Minibinder substitutions against a FAS1 domain-containing protein

The target is a FAS1 domain-containing protein from Alphaproteobacteria, possibly represented here by a single domain.

Target sequence: MTADPIVMTVPATGPGDVATVAAGYGQFNTLLAAANAAGLYDRLTMSGPITVFAPTDQAFANLPAGTLEKLLKVENRAALRRIVSYHIVSGRVPSSGLMGITMTSPTLEGHSVAIDGRNGVRVNNATVVQADIPASNGVIHAIDTVLMPADLPYIR

The binder is a 90-residue minibinder that meets it with two helices.

Starting design: DDEEEEAENERRYERLVDRMFSLMDRLRELRRRKGGSDRARINRYITALLIALFILQWAYEKDPETFRREAEKIERLIRYIQREIEELEQ

The two are predicted to dock like this:
């Protein structure tokens, strides 16, 4: 028993980080690709805590024609980064902390989102369709609409 | 040289972006007329194109070899989706 590094296999407990959890769900692939293109993928893996209002792939597919075209056809990479960071809030905010109240919360982008928990949870014009997806560095709330910050240059 | 390669990559980037948005416009038009499994299929094609757009932008910013590799994959995706649209438009 002098060789006592027993390799202890400790069962994995709890979820991975936000990026890993979102990837495993299979419904946030567009958001993850956008985050990577915006240079923000690592922000989803860093120690948090963060709350991510994550549009589903369907939410992106439902975007009207013209919404993203100017962002992708011109050298306007800053706008994509603003859009992605607008979905990220500092702190772990479970739906239980939102139920029954209204509030505003600053985002990583800087502008705030309006959160209305009085009839389900809404974030601006988006509805949370699946709340409280746990991650080691935060929580994910799936939303049905892509959030757009105010005052995007070159969009209007 | 580097300037010529950059210009060629920029033109290719712009052409591929234009083609993918053109396919998405055709898919959005079809989506208004289709339901059920056809509509679900159309949404999967729109999703694939959106992901490809972000990958292409990322690859373009990363380096020319990455861009060339991803552009080739995306061109294959475009050809596949174009055939699928033509079948749906019948």
């Amino acid at each position: 028993m002098t060789a006592d590094p027993i390799v202890m296999t400790v069962p994995a407990t709890g979820p991975g980080d936000v990026a890993t959890v979102a990837a495993g769900y299979g419904q946030f692939n567009t958001l993850l690709a956008a985050a990577n293109a915006a240079g923000l993928y690592d922000r989803l893996t860093m120690s948090g805590p963060i709350t991510v209002f994550a549009p589903t792939d369907q939410a992106f597919a439902n975007l009207p024609a013209g919404t993203l075209e100017k962002l992708l056809k011109v050298e306007n990479r800053a706008a994509l980064r603003r859009i992605v960071s607008y979905h990220i809030v500092s702190g772990r905010v479970p739906s239980s902390g939102l139920m029954g109240i209204t509030m505003t919360s600053p985002t990583l982008e800087g502008h705030s989102v309006a959160i209305d928990g009085r009839n389900g949870v809404r974030v601006n014009n988006a509805t949370v369709v699946q709340a409280d997806i746990p991650a080691s560095n935060g929580v994910i709330h799936a939303i049905d609409t892509v959030l757009m910050p105010a005052d995007l240059p070159y969009i209007r | 040289d580097d300037e010529e390669e950059e210009a060629e990559n920029e033109r290719r980037y712009e052409r591929l972006v234009d083609r993918m948005f053109s396919l998405m416009d055709r898919l959005r038009e079809l989506r208004r007329r289709k339901g059920g499994s056809d509509r679900a299929r159309i949404n999967r094609y729109i999703t694939a194109l959106l992901i490809a757009l972000f990958i292409l932008q990322w690859a373009y910013e990363k380096d020319p070899e990455t861009f060339r590799r991803e552009a080739e994959k995306i061109e294959r995706l475009i050809r596949y989706i174009q055939r699928e649209i033509e079948e749906l438009e019948q």

The site is mostly helical. Target Ala33, Ala34, Ala37, Phe60, Ala61, Leu68, Leu72 and Leu80 offer nonpolar surface, accompanied by polar Asn29, Thr30 and Gln58 and charged Asp57, Glu69 and Arg77. All complexes are modeled, and all binding outcomes are predictions drawn from them, not measurements.

Each mutant is built on and compared with the working design, the best so far. Substitutions are always in the binder.

1. Per the model, F21L/L53A probably boosts affinity. In helix 1, Leu21 keeps the phenylalanine's packing on target Leu68 and Glu69 but leaves Leu72, which binder Val17 now reaches. In helix 2, Ala53 still touches that leucine. Smaller side chains may seat it better, outweighing the lost salt bridge from binder Glu61 to target Arg77. This becomes the working design.

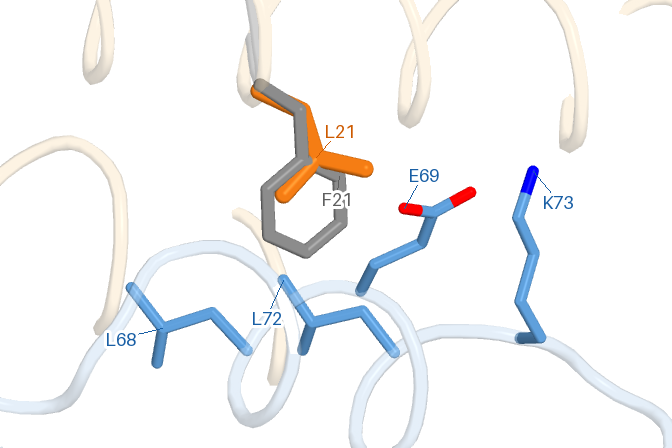
F21L near target Leu68, Glu69, Leu72 and Lys73, with the old side chain gray, the new one orange and target residues blue. Here and below, any dashes link polar atoms that lie close in one sampled model; only those that persist from model to model count as bonds in the text.

2. The predicted change in binding for R31W/N43H/A53M/F54Y is a large decrease, and no reliable complex emerges. Binder Phe54 had lain against target Thr30, Ala33, Ala34, Ala37, Leu72 and Leu80. That largely nonpolar pocket may reject a hydroxyl, though added bulk at 53 or the other substitutions could also be responsible.

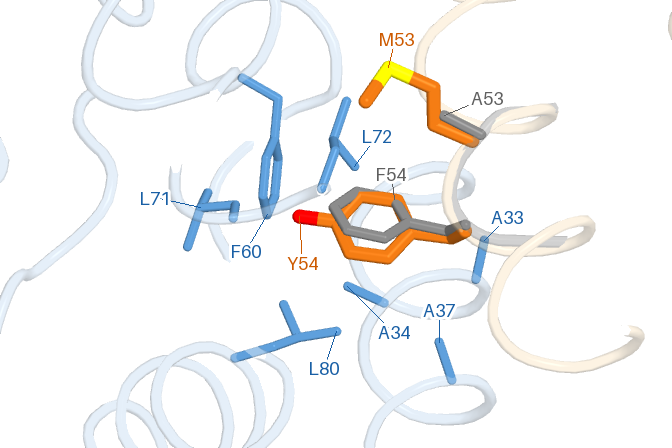
F54Y and A53M, overlaid on the earlier pose, near target Ala33, Ala34, Ala37, Leu72 and Leu80.

3. R31L/W58I is predicted to bind more weakly than the working design. Leu31 loses the arginine's faint contact around target Ala61. Ile58 still meets target Asn36 and Ala37, but may cover them less well than tryptophan, and binder Gln57 leaves Ala37. New hydrogen bonds to the target backbone apparently do not compensate.

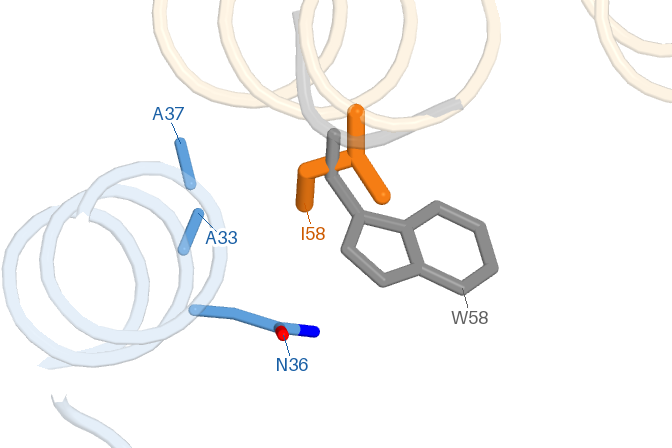
W58I beside target Ala33, Asn36 and Ala37.

4. R11A/D25S/R32K/E61D leaves modeled binding about where it was. Binder positions 11 and 32 have no stable contact before or after, and Ser25 gives up only a graze of target Ala65. Asp61 forms a salt bridge with target Arg77 where glutamate merely packed, without evident benefit. The working design stays.

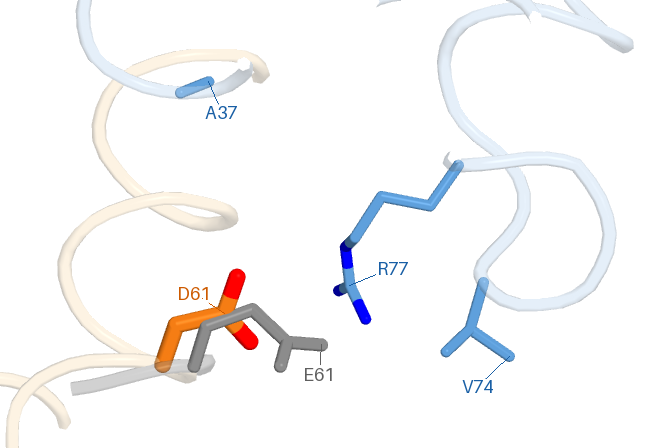
E61D near target Ala37, Val74 and Arg77.

5. According to the model, V17I/R31V/I46L/E61Q probably lowers affinity. Ile17 keeps target Leu72, and Gln61 adds hydrogen bonds to target Arg77 and the Ala37 backbone. However, Leu46 loses the isoleucine's packing on target Ala61, and Val31 loses touch with the same region, which may be the greater cost.

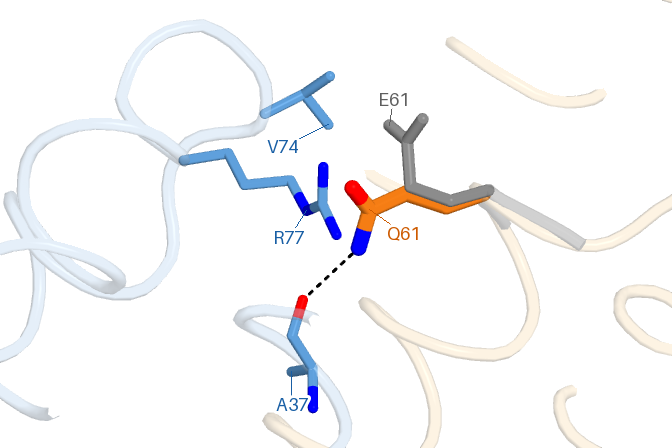
E61Q near target Ala37, Val74 and Arg77.

6. For R28Q/R31L/L50M/Q57E, predicted binding falls steeply and the binder's placement is uncertain. Binder Leu50 had packed on target Phe60 and Leu68, Arg28 on Ala65, and Gln57 on Ala37. Flexible methionine may fill the leucine's space poorly, and a charge beside alanine may be costly, but neither is tested alone.

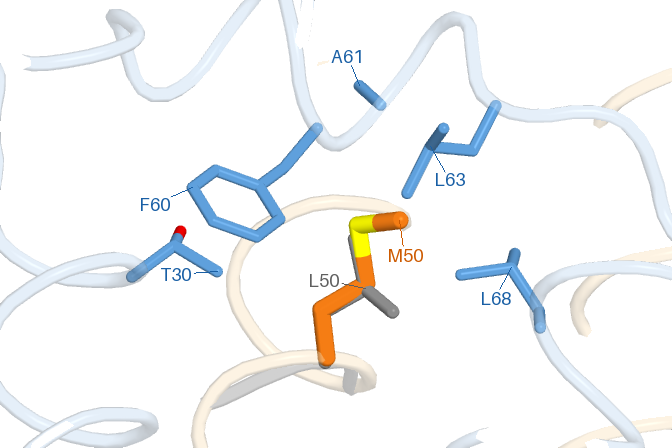
L50M, overlaid on the earlier pose, among target Thr30, Phe60, Ala61 and Leu68.

7. The L21Y/I51Y/F54Y/E61V mutant is expected to bind far more weakly, with no dependable pose. Tyrosines replace nonpolar residues facing target Leu68 and Glu69 (from 21), Asn29 and Thr30 (from 51), and the alanine-lined pocket (from 54). Crowding is plausible, and F54Y is shared with mutant 2.

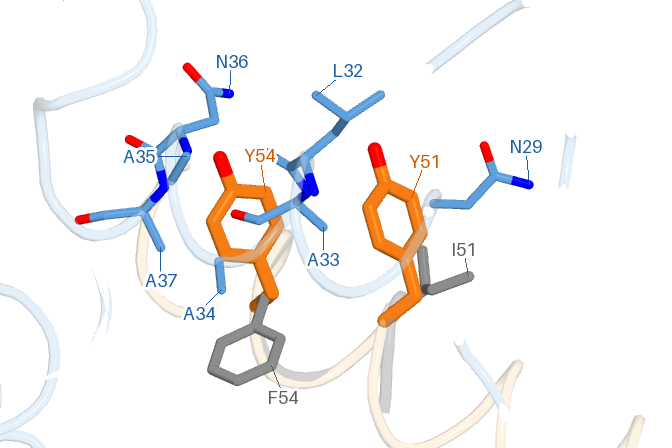
F54Y and I51Y, overlaid on the earlier pose, near target Asn29, Ala33, Ala34 and Ala37.

8. I51V/E61V does not appreciably move predicted binding. Val51 retains the isoleucine's packing on target Asn29 and Thr30, so the extra carbon seems dispensable. Val61 only brushes target Val74 and Arg77, and binder Asp18 loses its salt bridge to target Lys73, suggesting that these charged contacts add little. Neither substitution is kept.

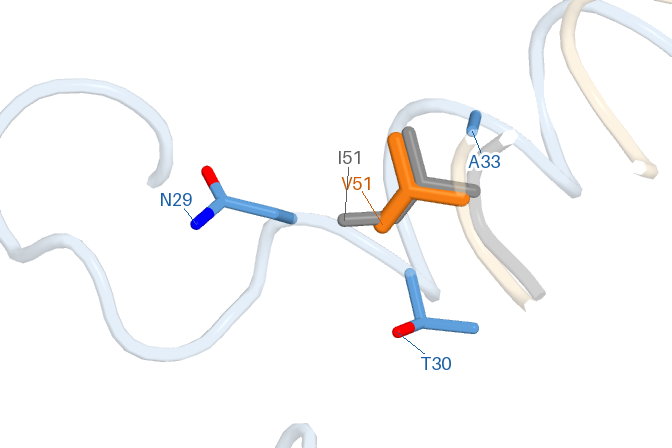
I51V beside target Asn29, Thr30 and Ala33.

9. Per the model, R28A/R32K/N43A/Y60Q probably does not alter affinity. The alanines give up binder Arg28's packing on target Ala65 and binder Asn43's hydrogen bond to target Gln58. Meanwhile, Gln60 hydrogen-bonds to target Arg77, which also regains its salt bridge with binder Glu61. Gains and losses may cancel, and the working design stands.

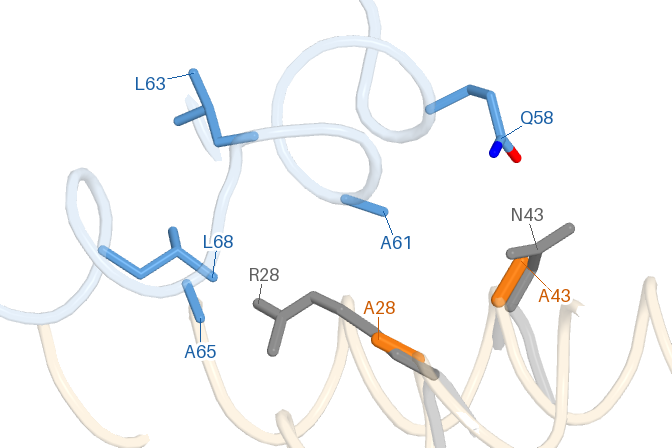
R28A and N43A near target Gln58, Ala61 and Ala65.

10. The computed effect of Y13H/I46E on binding is a decrease. His13 still packs on target Val74 but lacks the tyrosine's hydrogen bond to the Leu72 backbone, and binder Val17 also loses that leucine. Glu46 scarcely reaches target Ala61, where isoleucine had packed, and its charge may suit that nonpolar spot poorly.

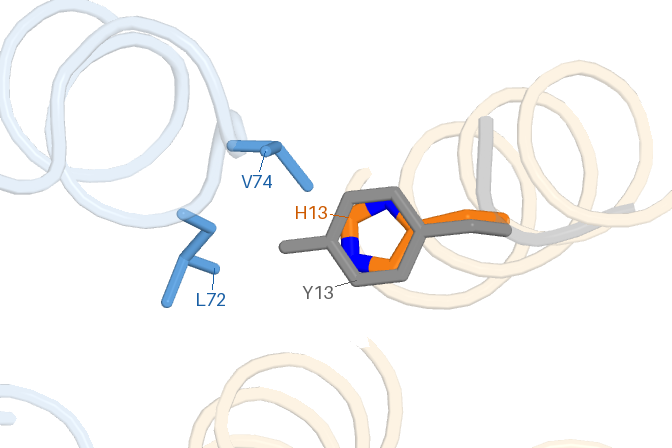
Y13H beside target Leu72 and Val74.

11. Modeled binding of Q57T/Y60W is on par with the working design. Thr57 packs on target Ala37 as glutamine did, and Trp60, like tyrosine, only skims target Val74. The larger ring apparently finds no extra surface to cover, and neither substitution is carried forward.

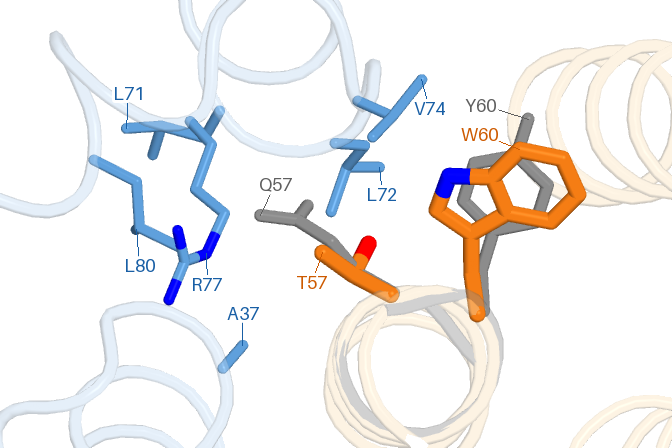
Q57T and Y60W near target Ala37, Val74 and Arg77.

12. E8R/I46Q/I51V/Q57L improves predicted binding. Leu57 keeps target Ala37 and also reaches Val74, a nonpolar pairing that plausibly helps, though no mutant isolates it. Gln46 holds target Ala61, Val51 keeps Asn29 but leaves Thr30, and Arg8 makes no lasting contact. Binder Met24 and Arg28 also engage target Ala61, while binder Asp18 loses target Lys73 and lies near like-charged Glu69. This becomes the working design.

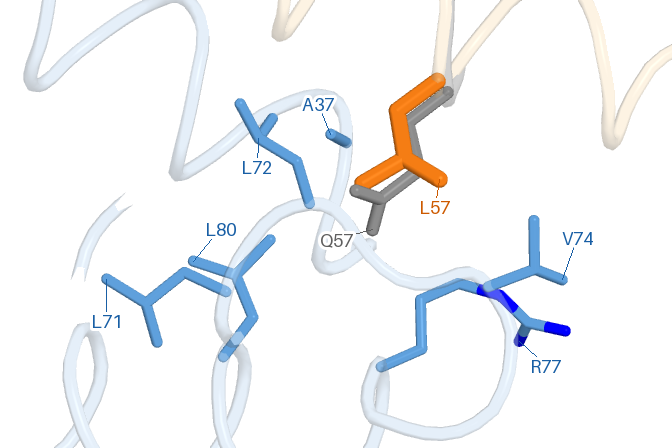
Q57L among target Ala37, Leu72, Val74 and Arg77.

13. The model suggests that L50A/F54N sharply lowers affinity, and it yields no trustworthy complex. Binder Leu50 had covered target Thr30, Phe60, Ala61 and Leu68, with Phe54 in the neighboring pocket. Shrinking both, and making one polar, probably hollows out the hydrophobic center of the interface.

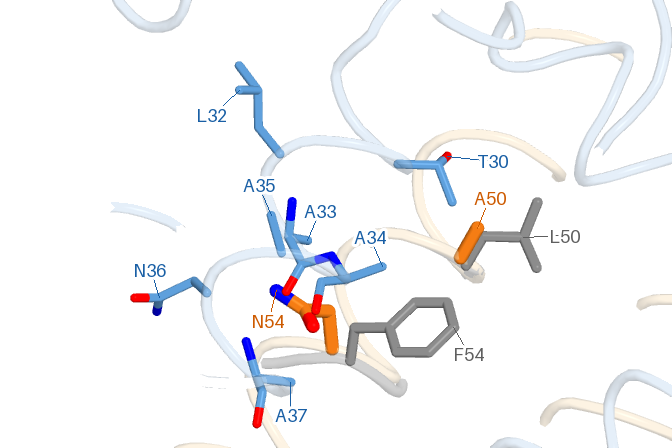
F54N and L50A, overlaid on the earlier pose, near target Thr30, Ala33, Ala34 and Ala37.

14. For A53I/F54I, the predicted change is a large loss of binding. Ile53 touches target Leu72 as alanine did. Ile54 keeps target Ala33 and Ala34 but loses the phenylalanine's reach to Thr30, Leu72 and Leu80. Binder Val17 and Leu57 also shed contacts. Hydrophobicity alone seems insufficient at 54, although bulk at 53 may contribute.

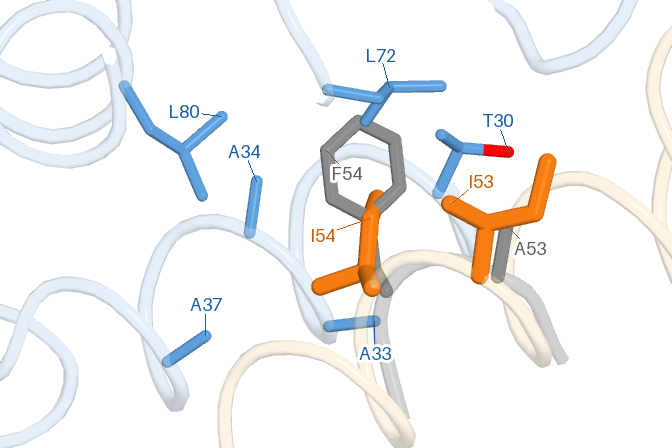
F54I and A53I among target Thr30, Ala33, Ala34, Leu72 and Leu80.

15. R28M/V51L is predicted to bind much more weakly than the working design. Methionine cannot make Arg28's hydrogen bonds to the backbone of target Ala61 and Leu63, and binder Met24 and Gln46 also lose Ala61. Leu51 still packs on target Asn29, though its different shape may shift helix 2. The contacts do not fully explain so large a drop.

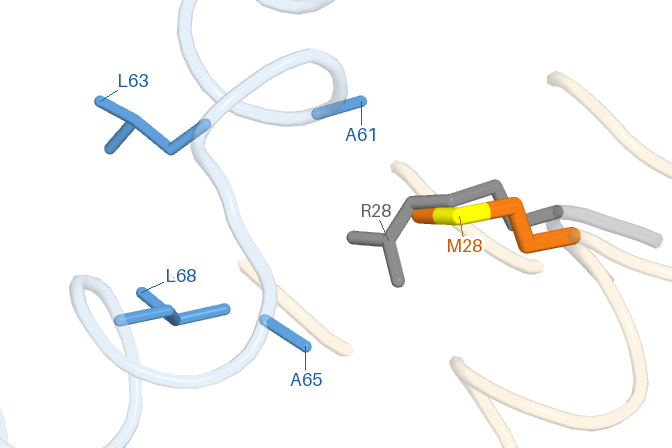
R28M near target Ala61, Leu63, Ala65 and Leu68.

16. R28N/T47Y makes little difference to computed binding. Asn28 also forfeits the backbone hydrogen bonds, so they are not indispensable. Tyr47 keeps the threonine's packing on target Asp57 and adds packing and a hydrogen bond with Gln58. Together with new contacts on target Leu68, this may offset the loss. The working design stays.

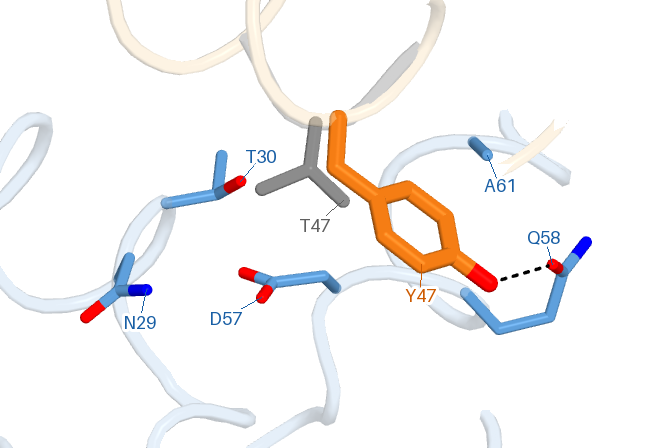
T47Y near target Asp57, Gln58 and Ala61.

17. Per the model, L57E/E61I probably reduces affinity. Glu57 keeps target Ala37 but loses the leucine's contact with Val74, while Ile61 packs on target Arg77 as glutamate did. Since valine at 61 was tolerated in mutant 8, the charge at 57 is the likelier cause.

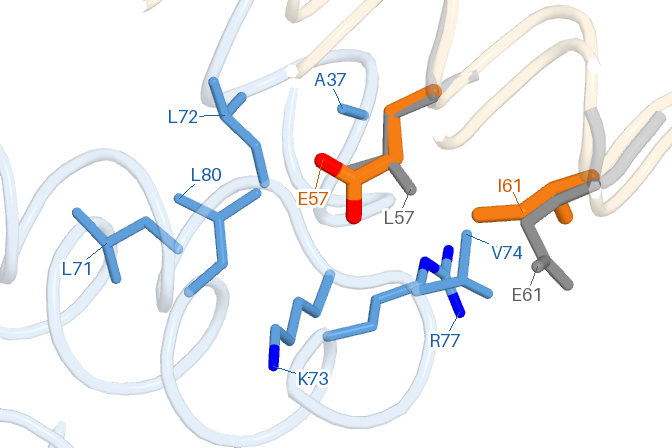
L57E and E61I near target Ala37, Val74 and Arg77.

18. Predicted binding for F54E/L57I drops heavily, with no credible pose. Glutamate would bury a charge where binder Phe54 met target alanines and leucines, probably a greater disruption than exchanging leucine for isoleucine against target Ala37 and Val74.

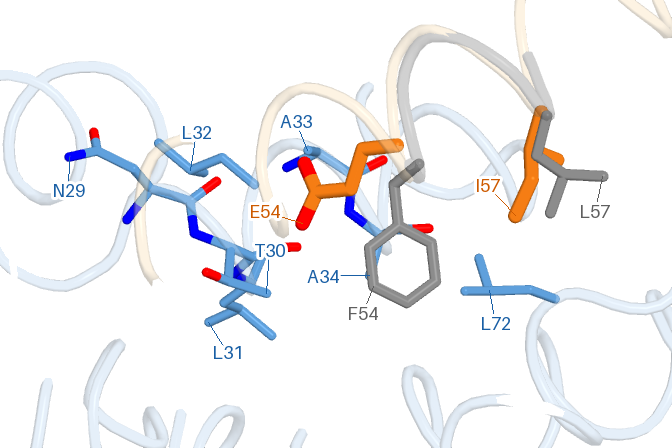
F54E and L57I, overlaid on the earlier pose, near target Thr30, Ala33, Ala34 and Leu72.

The best design overall is mutant 12, which carries E8R/F21L/I46Q/I51V/L53A/Q57L relative to the start. It is predicted to bind far better than the starting design, and its interface is modeled with confidence.

Final design: DDEEEEARNERRYERLVDRMLSLMDRLRELRRRKGGSDRARINRYQTALLVAAFILLWAYEKDPETFRREAEKIERLIRYIQREIEELEQ

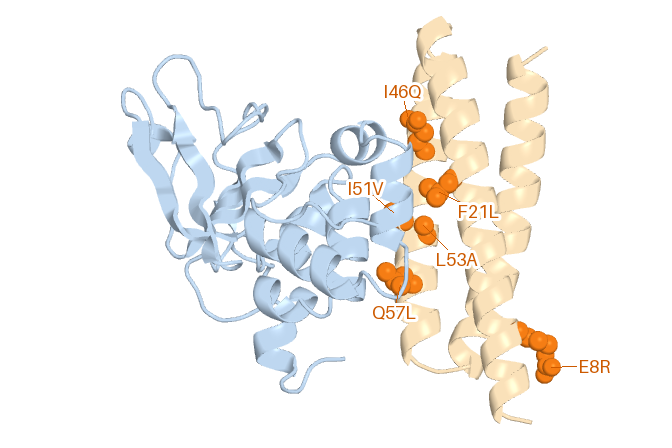
The final complex, with the target pale blue, the binder pale orange and side chains that differ from the start as orange spheres.

The predictions favor a hydrophobic center on binder helix 2, with phenylalanine at 54 in the pocket of target Thr30, Ala33, Ala34, Leu72 and Leu80, and leucine at 50 against target Phe60 and Leu68. Every mutant altering either fares far worse, although each carries other substitutions too. Around this center, they favor the smaller pair of binder Leu21 and Ala53, leucine at 57 spanning target Ala37 and Val74, and valine or isoleucine at 51.

At the rim, the models support keeping binder Tyr13 on the target Leu72 backbone, Trp58 on target Ala37, and a residue at 46 that reaches target Ala61. Binder positions 28, 47, 60 and 61 tolerate some variation, and extra polar contacts with target Arg77 bring no clear predicted gain. The substitutions to avoid, judging from these combined mutants, are polar, charged or smaller residues at 54, glutamate at 46 or 57, nonpolar replacements for Arg31, and added bulk at 51 or 53.